Q: The target is a DUF1801 domain-containing protein from unclassified Chryseobacterium.
Its sequence: MEQYNPFVDEYIEKSQEFAQPILAHIREVVHEVCPEIEEAIKWKFPTFMYKGKILCSMVSFKAYCSMGFWLHDDMKTIKNLETDVEKTNMFSLGKITKLEDLPSKPLLKKIILEAVELTEMGVKLKKASPSKVEIEVPDYFQKV
The starting nanobody, numbered sequentially along the chain: EVQLVESGGGLVQAGGSLRLSCVASGITLKNNFNAWYRQPPGNERDWVATILGDETADADSVKGRFTVSRDNAKNTLYLQMNSLEPEDTATYYCWDARKEIWGQGTLVTVSS

Folding the sequences together gives this model.
Amino acid sequence: MEQYNPFVDEYIEKSQEFAQPILAHIREVVHEVCPEIEEAIKWKFPTFMYKGKILCSMVSFKAYCSMGFWLHDDMKTIKNLETDVEKTNMFSLGKITKLEDLPSKPLLKKIILEAVELTEMGVKLKKASPSKVEIEVPDYFQKV
Amino acid sequence: EVQLVESGGGLVQAGGSLRLSCVASGITLKNNFNAWYRQPPGNERDWVATILGDETADADSVKGRFTVSRDNAKNTLYLQMNSLEPEDTATYYCWDARKEIWGQGTLVTVSS
């Protein structure tokens, strides 16, 4: 996986005009907080990978964008946000139609940093007690 | 324990239709991120379609032919497959993004 993936460039370029600045801003802030972040395209949308795990993702739909954090259930910074939809691993920040719908840049940085720290804690906990529920996925159980 | 169980596979003629089901237990699918994948014989497992929240997306190879949907009351994910082609022959898997788990798969064979 690459830190800057040209297919993420392509995704942003092909997005609706309203979405392009939103996605570019999210991408910028993620890299600022986590310089080791790696970019992938999964399910046709940008996915930010850290320590072999999905940290967060961003998606552009016809009428809005979303940003989601895989660990949203454990994130204090997200639990306190008011959103127009239930928070999930793909809709952590609500429906975003303009830059102003995102948290302020300082708050967004704080949110991303919490996800990074939780991911690092999760990696350590997995090493101490690795448990696999085997649904047969030979070579690709942690991808896509 | 979390479990996904696919059903509805079988033999179908080219041009036909089939609906696959994936019943979840131990997790709630409402507003979740779930996907269908398929593994053609002797090939890698490929993404087919995704549902996240109230939005869906599908792979280019199935665009316009397959529709993913969810029944929250039954905690069941569906894949409606229309205009089937022999290259759609594969084992189809349901996947849950949060737990990163797979079902056991259901075989679809499309005859020419």
Nothing here was measured in a lab; the structures and every effect on binding are a model's predictions. The first design makes one swap, W95F in CDR3. What does W95 do beforehand?

A: W95 of the nanobody lies against W43 of the target. By the score, the W95F design is inferior, so the starting sequence stays the baseline. The model gives no reliable placement for F95, so its contacts can't be read. One possible reason is size: phenylalanine is still aromatic, but offers less surface to W43 than tryptophan does.

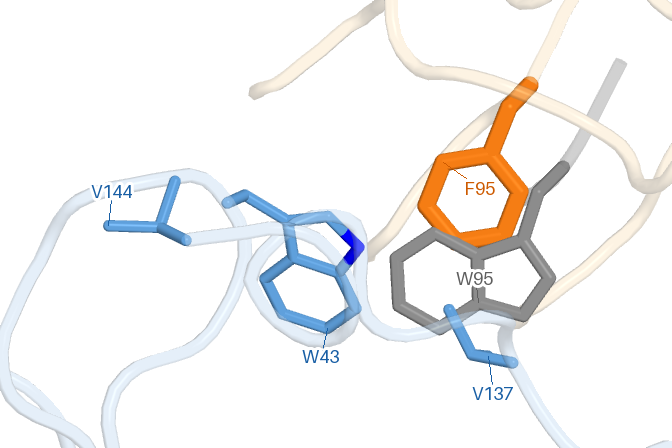
W95F, with the old side chain in gray, the new one in orange and target residues W43, V137 and V144 in blue. Dashes in these pictures mark polar contacts in a single prediction; some don't hold up in repeat predictions, and the text doesn't count them.

Q: Next is D54L, in CDR2. Does D54 touch the target?

A: Not steadily, and neither does L54. The design ranks about level with the baseline, which is kept. Trading a charge for a greasy side chain seems to matter little here, probably because position 54 has no lasting partner on the target.

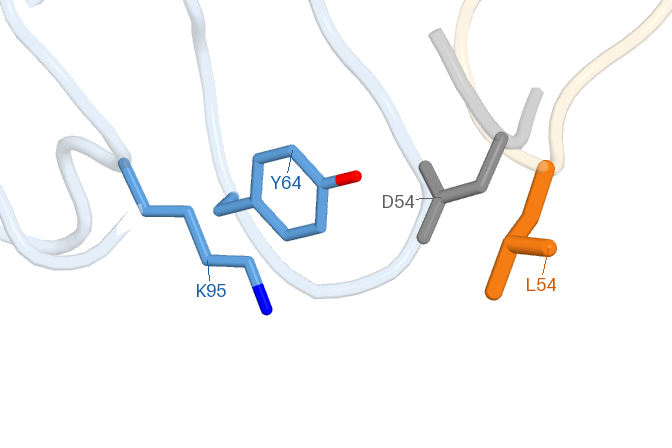
D54L, drawn with target residues Y64 and K95.

Q: Now three swaps together: F33Y+T50D+L52Y. What are those residues doing?

A: F33, in CDR1, packs against the target's W43, F45, W70 and M90. In CDR2, T50 only grazes W43, while L52 sits on F61, M90 and F91. With all three changed, predicted binding is far weaker, and the baseline holds. None of the new residues is placed with confidence. The swaps bring hydroxyls and a negative charge to a largely greasy area, which may be the trouble, but the design can't show which one does the harm.

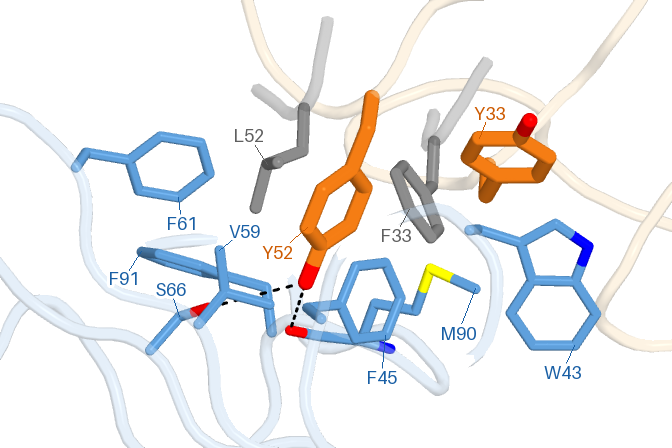
F33Y and L52Y, drawn with target residues W43, F45, V59, F61, S66, M90 and F91.

Q: What about K30E in CDR1, which reverses a charge?

A: K30 has no steady contact with the target, and E30 has none either. Even so, the design ranks higher and becomes the new baseline. The pose shifts, and the nanobody's Y37 now packs against the target's P138. Since residue 30 itself touches nothing, the contacts don't explain the gain.

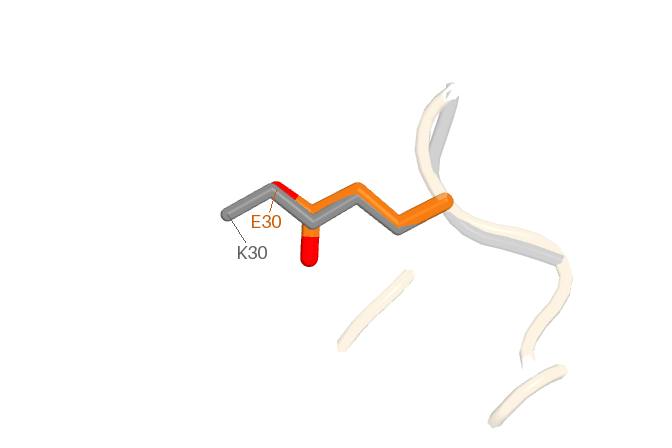
K30E, with the old binder laid onto the new pose and no target residue close enough to be drawn.

Q: On that baseline, take F33G+G53L+D58I. What is at stake?

A: F33 packs against the target's W43, F45 and W70. G53 brushes F91, and the backbone of D58 hydrogen-bonds to K44. The combination is predicted to diminish binding greatly, so the baseline is unchanged. No trustworthy pose emerges for the three new residues. Glycine has no side chain to cover the aromatic patch F33 was filling, a likely part of the loss, though the other two swaps may share in it.

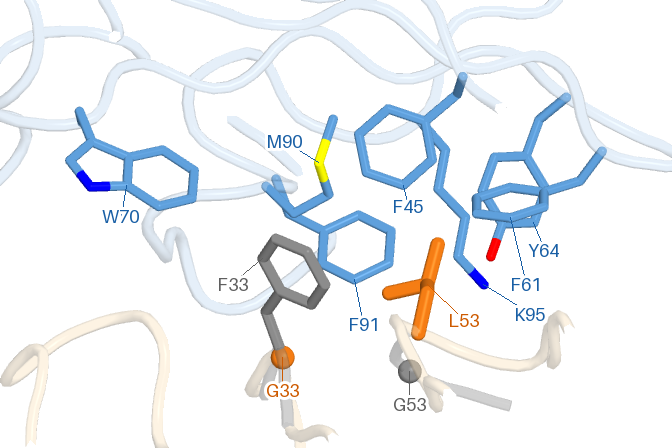
F33G and G53L, laid onto the earlier design's pose, with target residues F45, F61, Y64, W70, M90, F91 and K95.

Q: K99G is a single swap in CDR3. Does K99 hold on to anything?

A: Nothing steady, and G99 doesn't either. Still, the design is inferior by the score and is dropped. The pose shifts, and three nanobody residues lose target partners: Y37 leaves P138, W95 leaves V137 and W102 leaves I135. Those losses fit the lower rank, but the contacts don't show how residue 99 causes them.

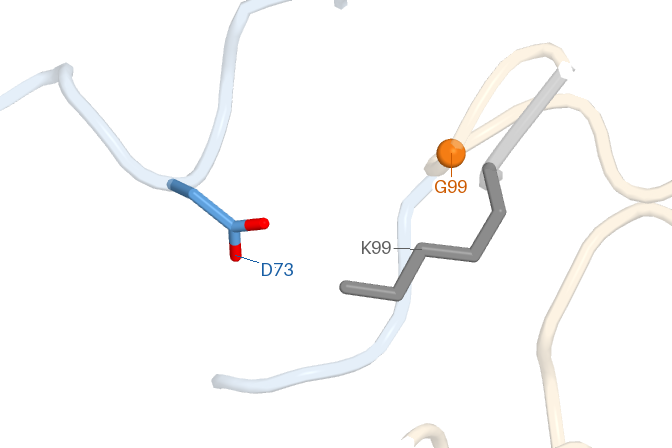
K99G, drawn with target residue D73.

Q: L52E puts a charge in CDR2. What does L52 touch in this baseline?

A: It packs against F61 and M90 of the target. With glutamate there, predicted binding is weaker, and the baseline stands. E52 rests on N89 instead, and W102 of the nanobody loses I135 as the pose moves. A charged side chain is probably a poor match for the greasy surface that leucine was covering.

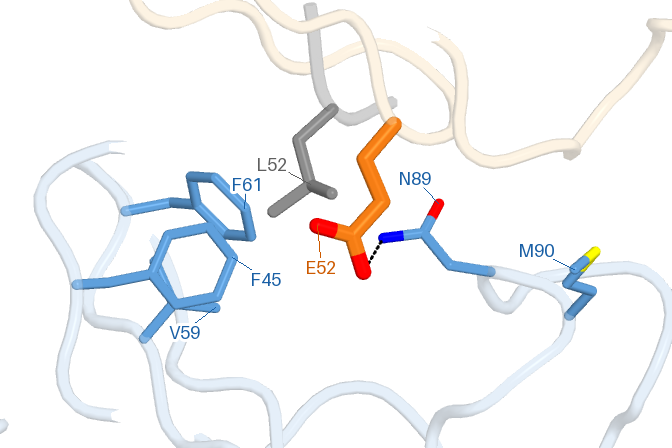
L52E, drawn with target residues V59, F45, F61, N89 and M90.

Q: The next design combines L52W+A97W+R98D. What do the originals contribute?

A: L52 covers the target's F61 and M90. A97 packs against W70 and hydrogen-bonds to N89 through its backbone, and R98 forms a salt bridge with D73. The triple swap ranks far lower, so the baseline remains. None of the replacements gets a dependable pose. Aspartate at 98 would put a negative charge near the target's D73, where repulsion is plausible, but the two bulky tryptophans could be equally to blame.

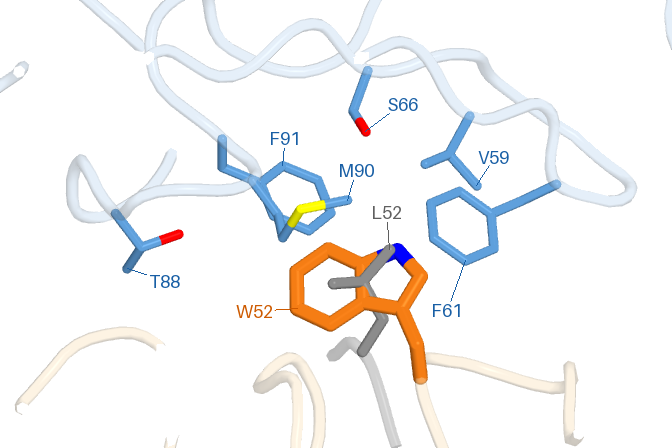
L52W, drawn with target residues V59, F61, S66, T88, M90 and F91.

Q: N32R, in CDR1, swaps a short polar side chain for a long, positively charged one. What is N32's role?

A: A minor one: it just reaches the target's T88. The arginine design is far superior by the score and becomes the new baseline. R32 packs against N89, probably because its side chain is longer. Around it, the backbones of T28 and E30 now hydrogen-bond to N89, and N31's side chain hydrogen-bonds to the backbone of T88. There is a price: the nanobody's F33 leaves W70, Y37 leaves P138 and W95 leaves V137.

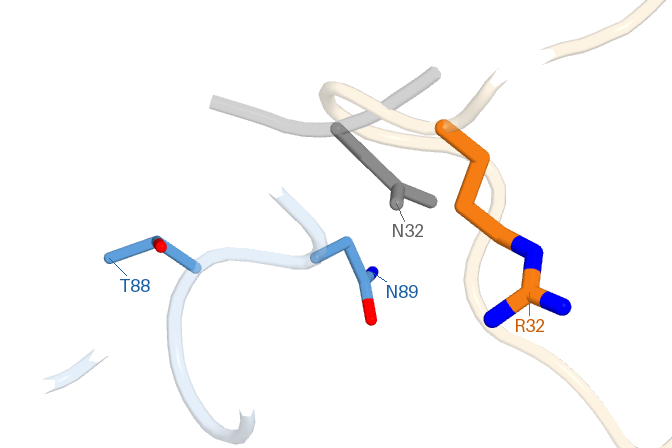
N32R, drawn with target residues T88 and N89.

Q: Then T28P+N31S+R98K, touching both CDR1 and CDR3. What is there to lose?

A: T28's backbone bond to N89, and N31's side-chain bond to the backbone of T88 along with its packing on N89 and M90. R98 is busier: it hydrogen-bonds to H72, packs on H72 and D73, and forms salt bridges with D73 and E86. Predicted binding is weaker with the three swaps, and the baseline carries on. P28 touches nothing steadily, S31 keeps only a backbone bond to N89, and E30 loses its own. K98 still pairs with D73 and gains a bond to the backbone of K87, but gives up E86. Serine's shorter side chain may explain the lost grip on T88; the swaps' separate effects are unknown.

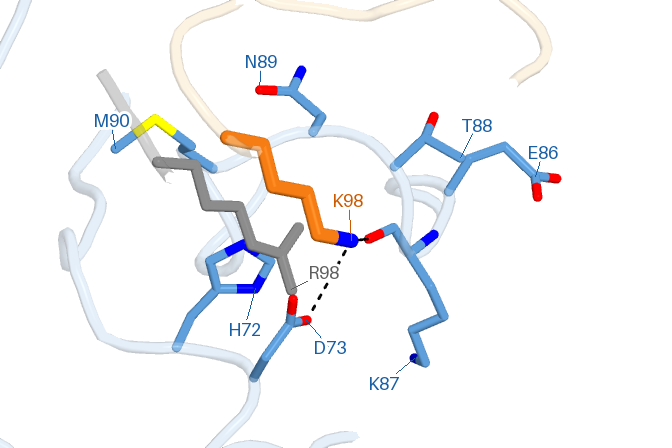
R98K, drawn with target residues H72, D73, E86, K87, T88, N89 and M90.

Q: T28I+N31V+K99R changes the same stretch of CDR1. How does that compare?

A: T28 and N31 start with the contacts just described, and K99 merely skims D73. This design is predicted to diminish binding severely, and the baseline is retained. None of the three new residues keeps a steady contact. E30 and R32 also lose N89, and F33 loses F91. Valine's side chain can't hydrogen-bond as asparagine's does, which probably contributes, though the swaps weren't separated.

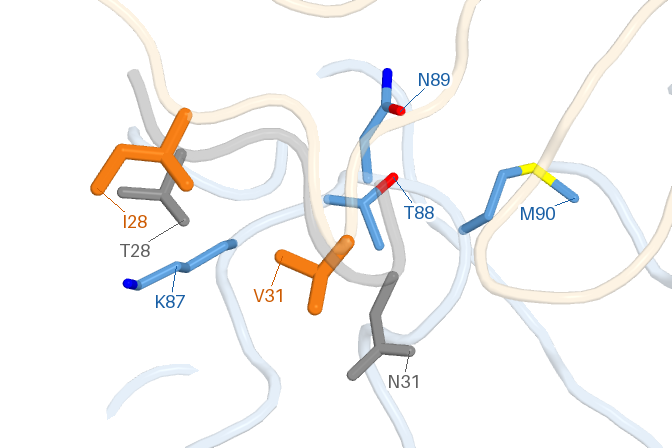
N31V and T28I, drawn with target residues K87, T88, N89 and M90.

Q: W95L returns to the CDR3 tryptophan. What does it touch now?

A: W43 and W70 of the target. Leucine ranks far lower, and the baseline is kept. L95 finds no steady contact. F33 picks up W70 and M90, but the hydrogen bonds from T28, E30 and N31 to the N89 and T88 stretch disappear. Leucine is smaller and not aromatic, so it likely makes a poor stand-in between two tryptophans.

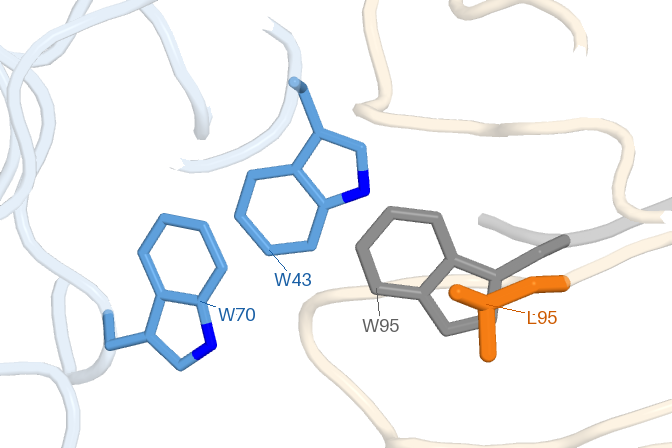
W95L, drawn with target residues W43 and W70.

Q: F33M+A57V+K99L makes three positions greasier or keeps them so. What are the starting contacts?

A: F33 packs against the target's W43, F45 and F91, A57 grazes W43, and K99 grazes D73. Together the swaps are predicted to boost binding, and this design becomes the new baseline. M33 keeps all three of F33's partners, V57 packs on K44 and F45, and L99 still only grazes D73. W95 and A97 both lose W70. Valine's larger side chain may help by filling space near F45, but the gain can't be assigned to any one swap.

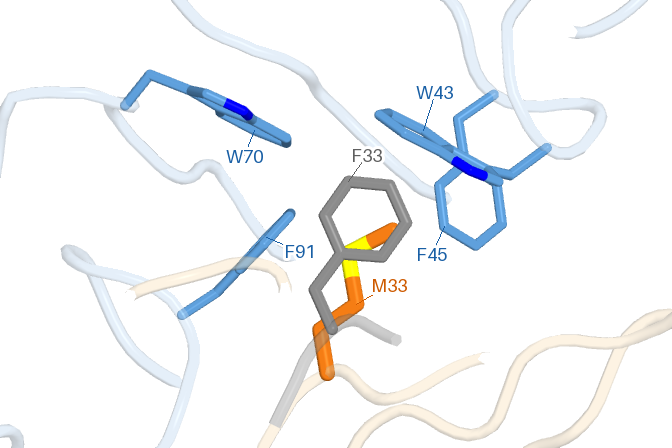
F33M, drawn with target residues W43, F45, W70 and F91.

Q: L52T tries a smaller, more polar residue in CDR2. What does L52 hold at this point?

A: F61 and F91 of the target. With threonine, the design is far inferior by the score, leaving the baseline in place. T52 packs on M90 and F91 but not F61, and M33 gains M90. The backbones of T28 and E30 lose their bonds to N89, and N31 no longer packs there. Threonine probably covers too little of the greasy surface.

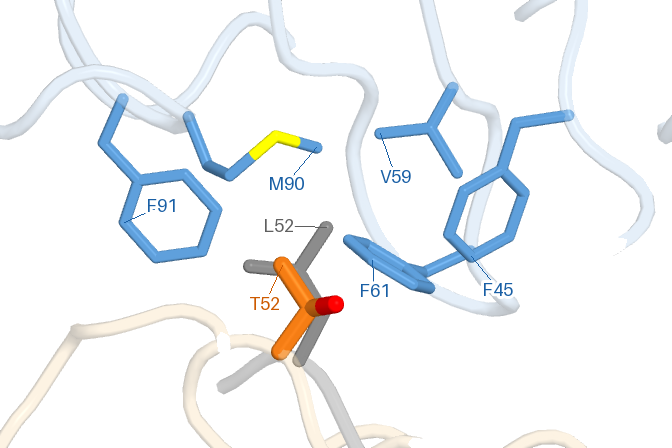
L52T, drawn with target residues F45, V59, F61, M90 and F91.

Q: And D58Y+R98K+L99K?

A: D58 bonds to K44 through its backbone. R98 hydrogen-bonds to and packs on H72, with salt bridges to D73 and E86, and L99 skims D73. The trio ranks lower, so the baseline is untouched. Y58 keeps the backbone bond. K98 keeps D73 and packs on M90, but loses H72 and E86, while K99 has no steady partner. Elsewhere W47 gains Y140 and E55 gains a bond to Y64, while T28 and N31 lose N89 and M33 loses F91. Lysine has the right charge but seems to replace arginine's contacts only in part; the other swaps may matter too.

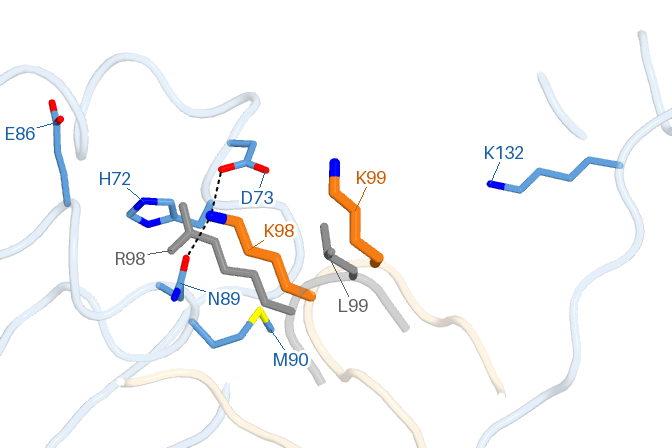
R98K and L99K, drawn with target residues H72, D73, E86, N89, M90 and K132.

Q: R98W swaps that arginine alone. What happens to its contacts?

A: The bonds to H72, D73 and E86 all go. Predicted binding is weaker, and the baseline stays. W98 packs on F69, W70 and H72, and E55 gains a bond to Y64, but T28, E30 and R32 lose N89. Tryptophan has no positive charge to pair with the two acids, a likely reason its new packing doesn't make up the difference.

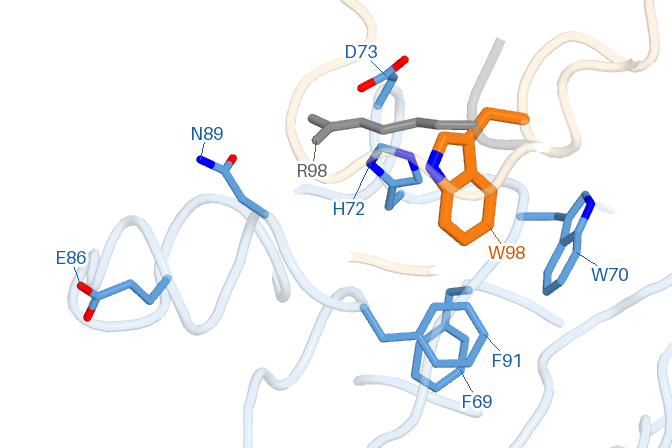
R98W, drawn with target residues F69, W70, H72, D73, E86, N89 and F91.

Q: Which design is the overall best, then?

A: The baseline set by F33M+A57V+K99L, which also carries K30E and N32R. Its predicted binding is far stronger than the starting design's.
Its sequence: EVQLVESGGGLVQAGGSLRLSCVASGITLENRMNAWYRQPPGNERDWVATILGDETVDADSVKGRFTVSRDNAKNTLYLQMNSLEPEDTATYYCWDARLEIWGQGTLVTVSS

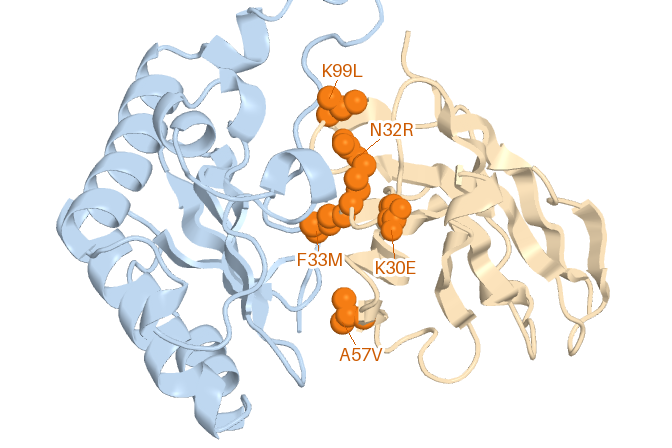
The whole final complex, with the target in pale blue, the binder in pale orange and the side chains that differ from the start as orange spheres.

Q: What does this target want from a binder?

A: The predictions favor greasy side chains over its W43, F45, F61, M90 and F91. Position 52 is best left as leucine: glutamate and threonine each lose on their own. Position 33 suits phenylalanine or methionine, while tyrosine and glycine appear only in losing combinations. Position 95 wants tryptophan against W43, since both phenylalanine and leucine fall short.

Position 98 wants arginine, facing H72, D73 and E86. Tryptophan alone ranks lower, and lysine and aspartate do so in company. In CDR1, arginine at 32 is the clearest single gain, and it comes with a set of hydrogen bonds to T88 and N89. Keeping T28 and N31 looks wise, though they were only changed alongside other residues. Glutamate at 30 also helps, for reasons the contacts leave open.

Valine at 57 and leucine at 99 belong to a winning trio, so their own worth is unproven; glycine at 99 is best avoided. Position 54 appears tolerant. Above all, avoid placing charge or too small a side chain on the greasy patch, and avoid giving up the positive charge that faces D73 and E86.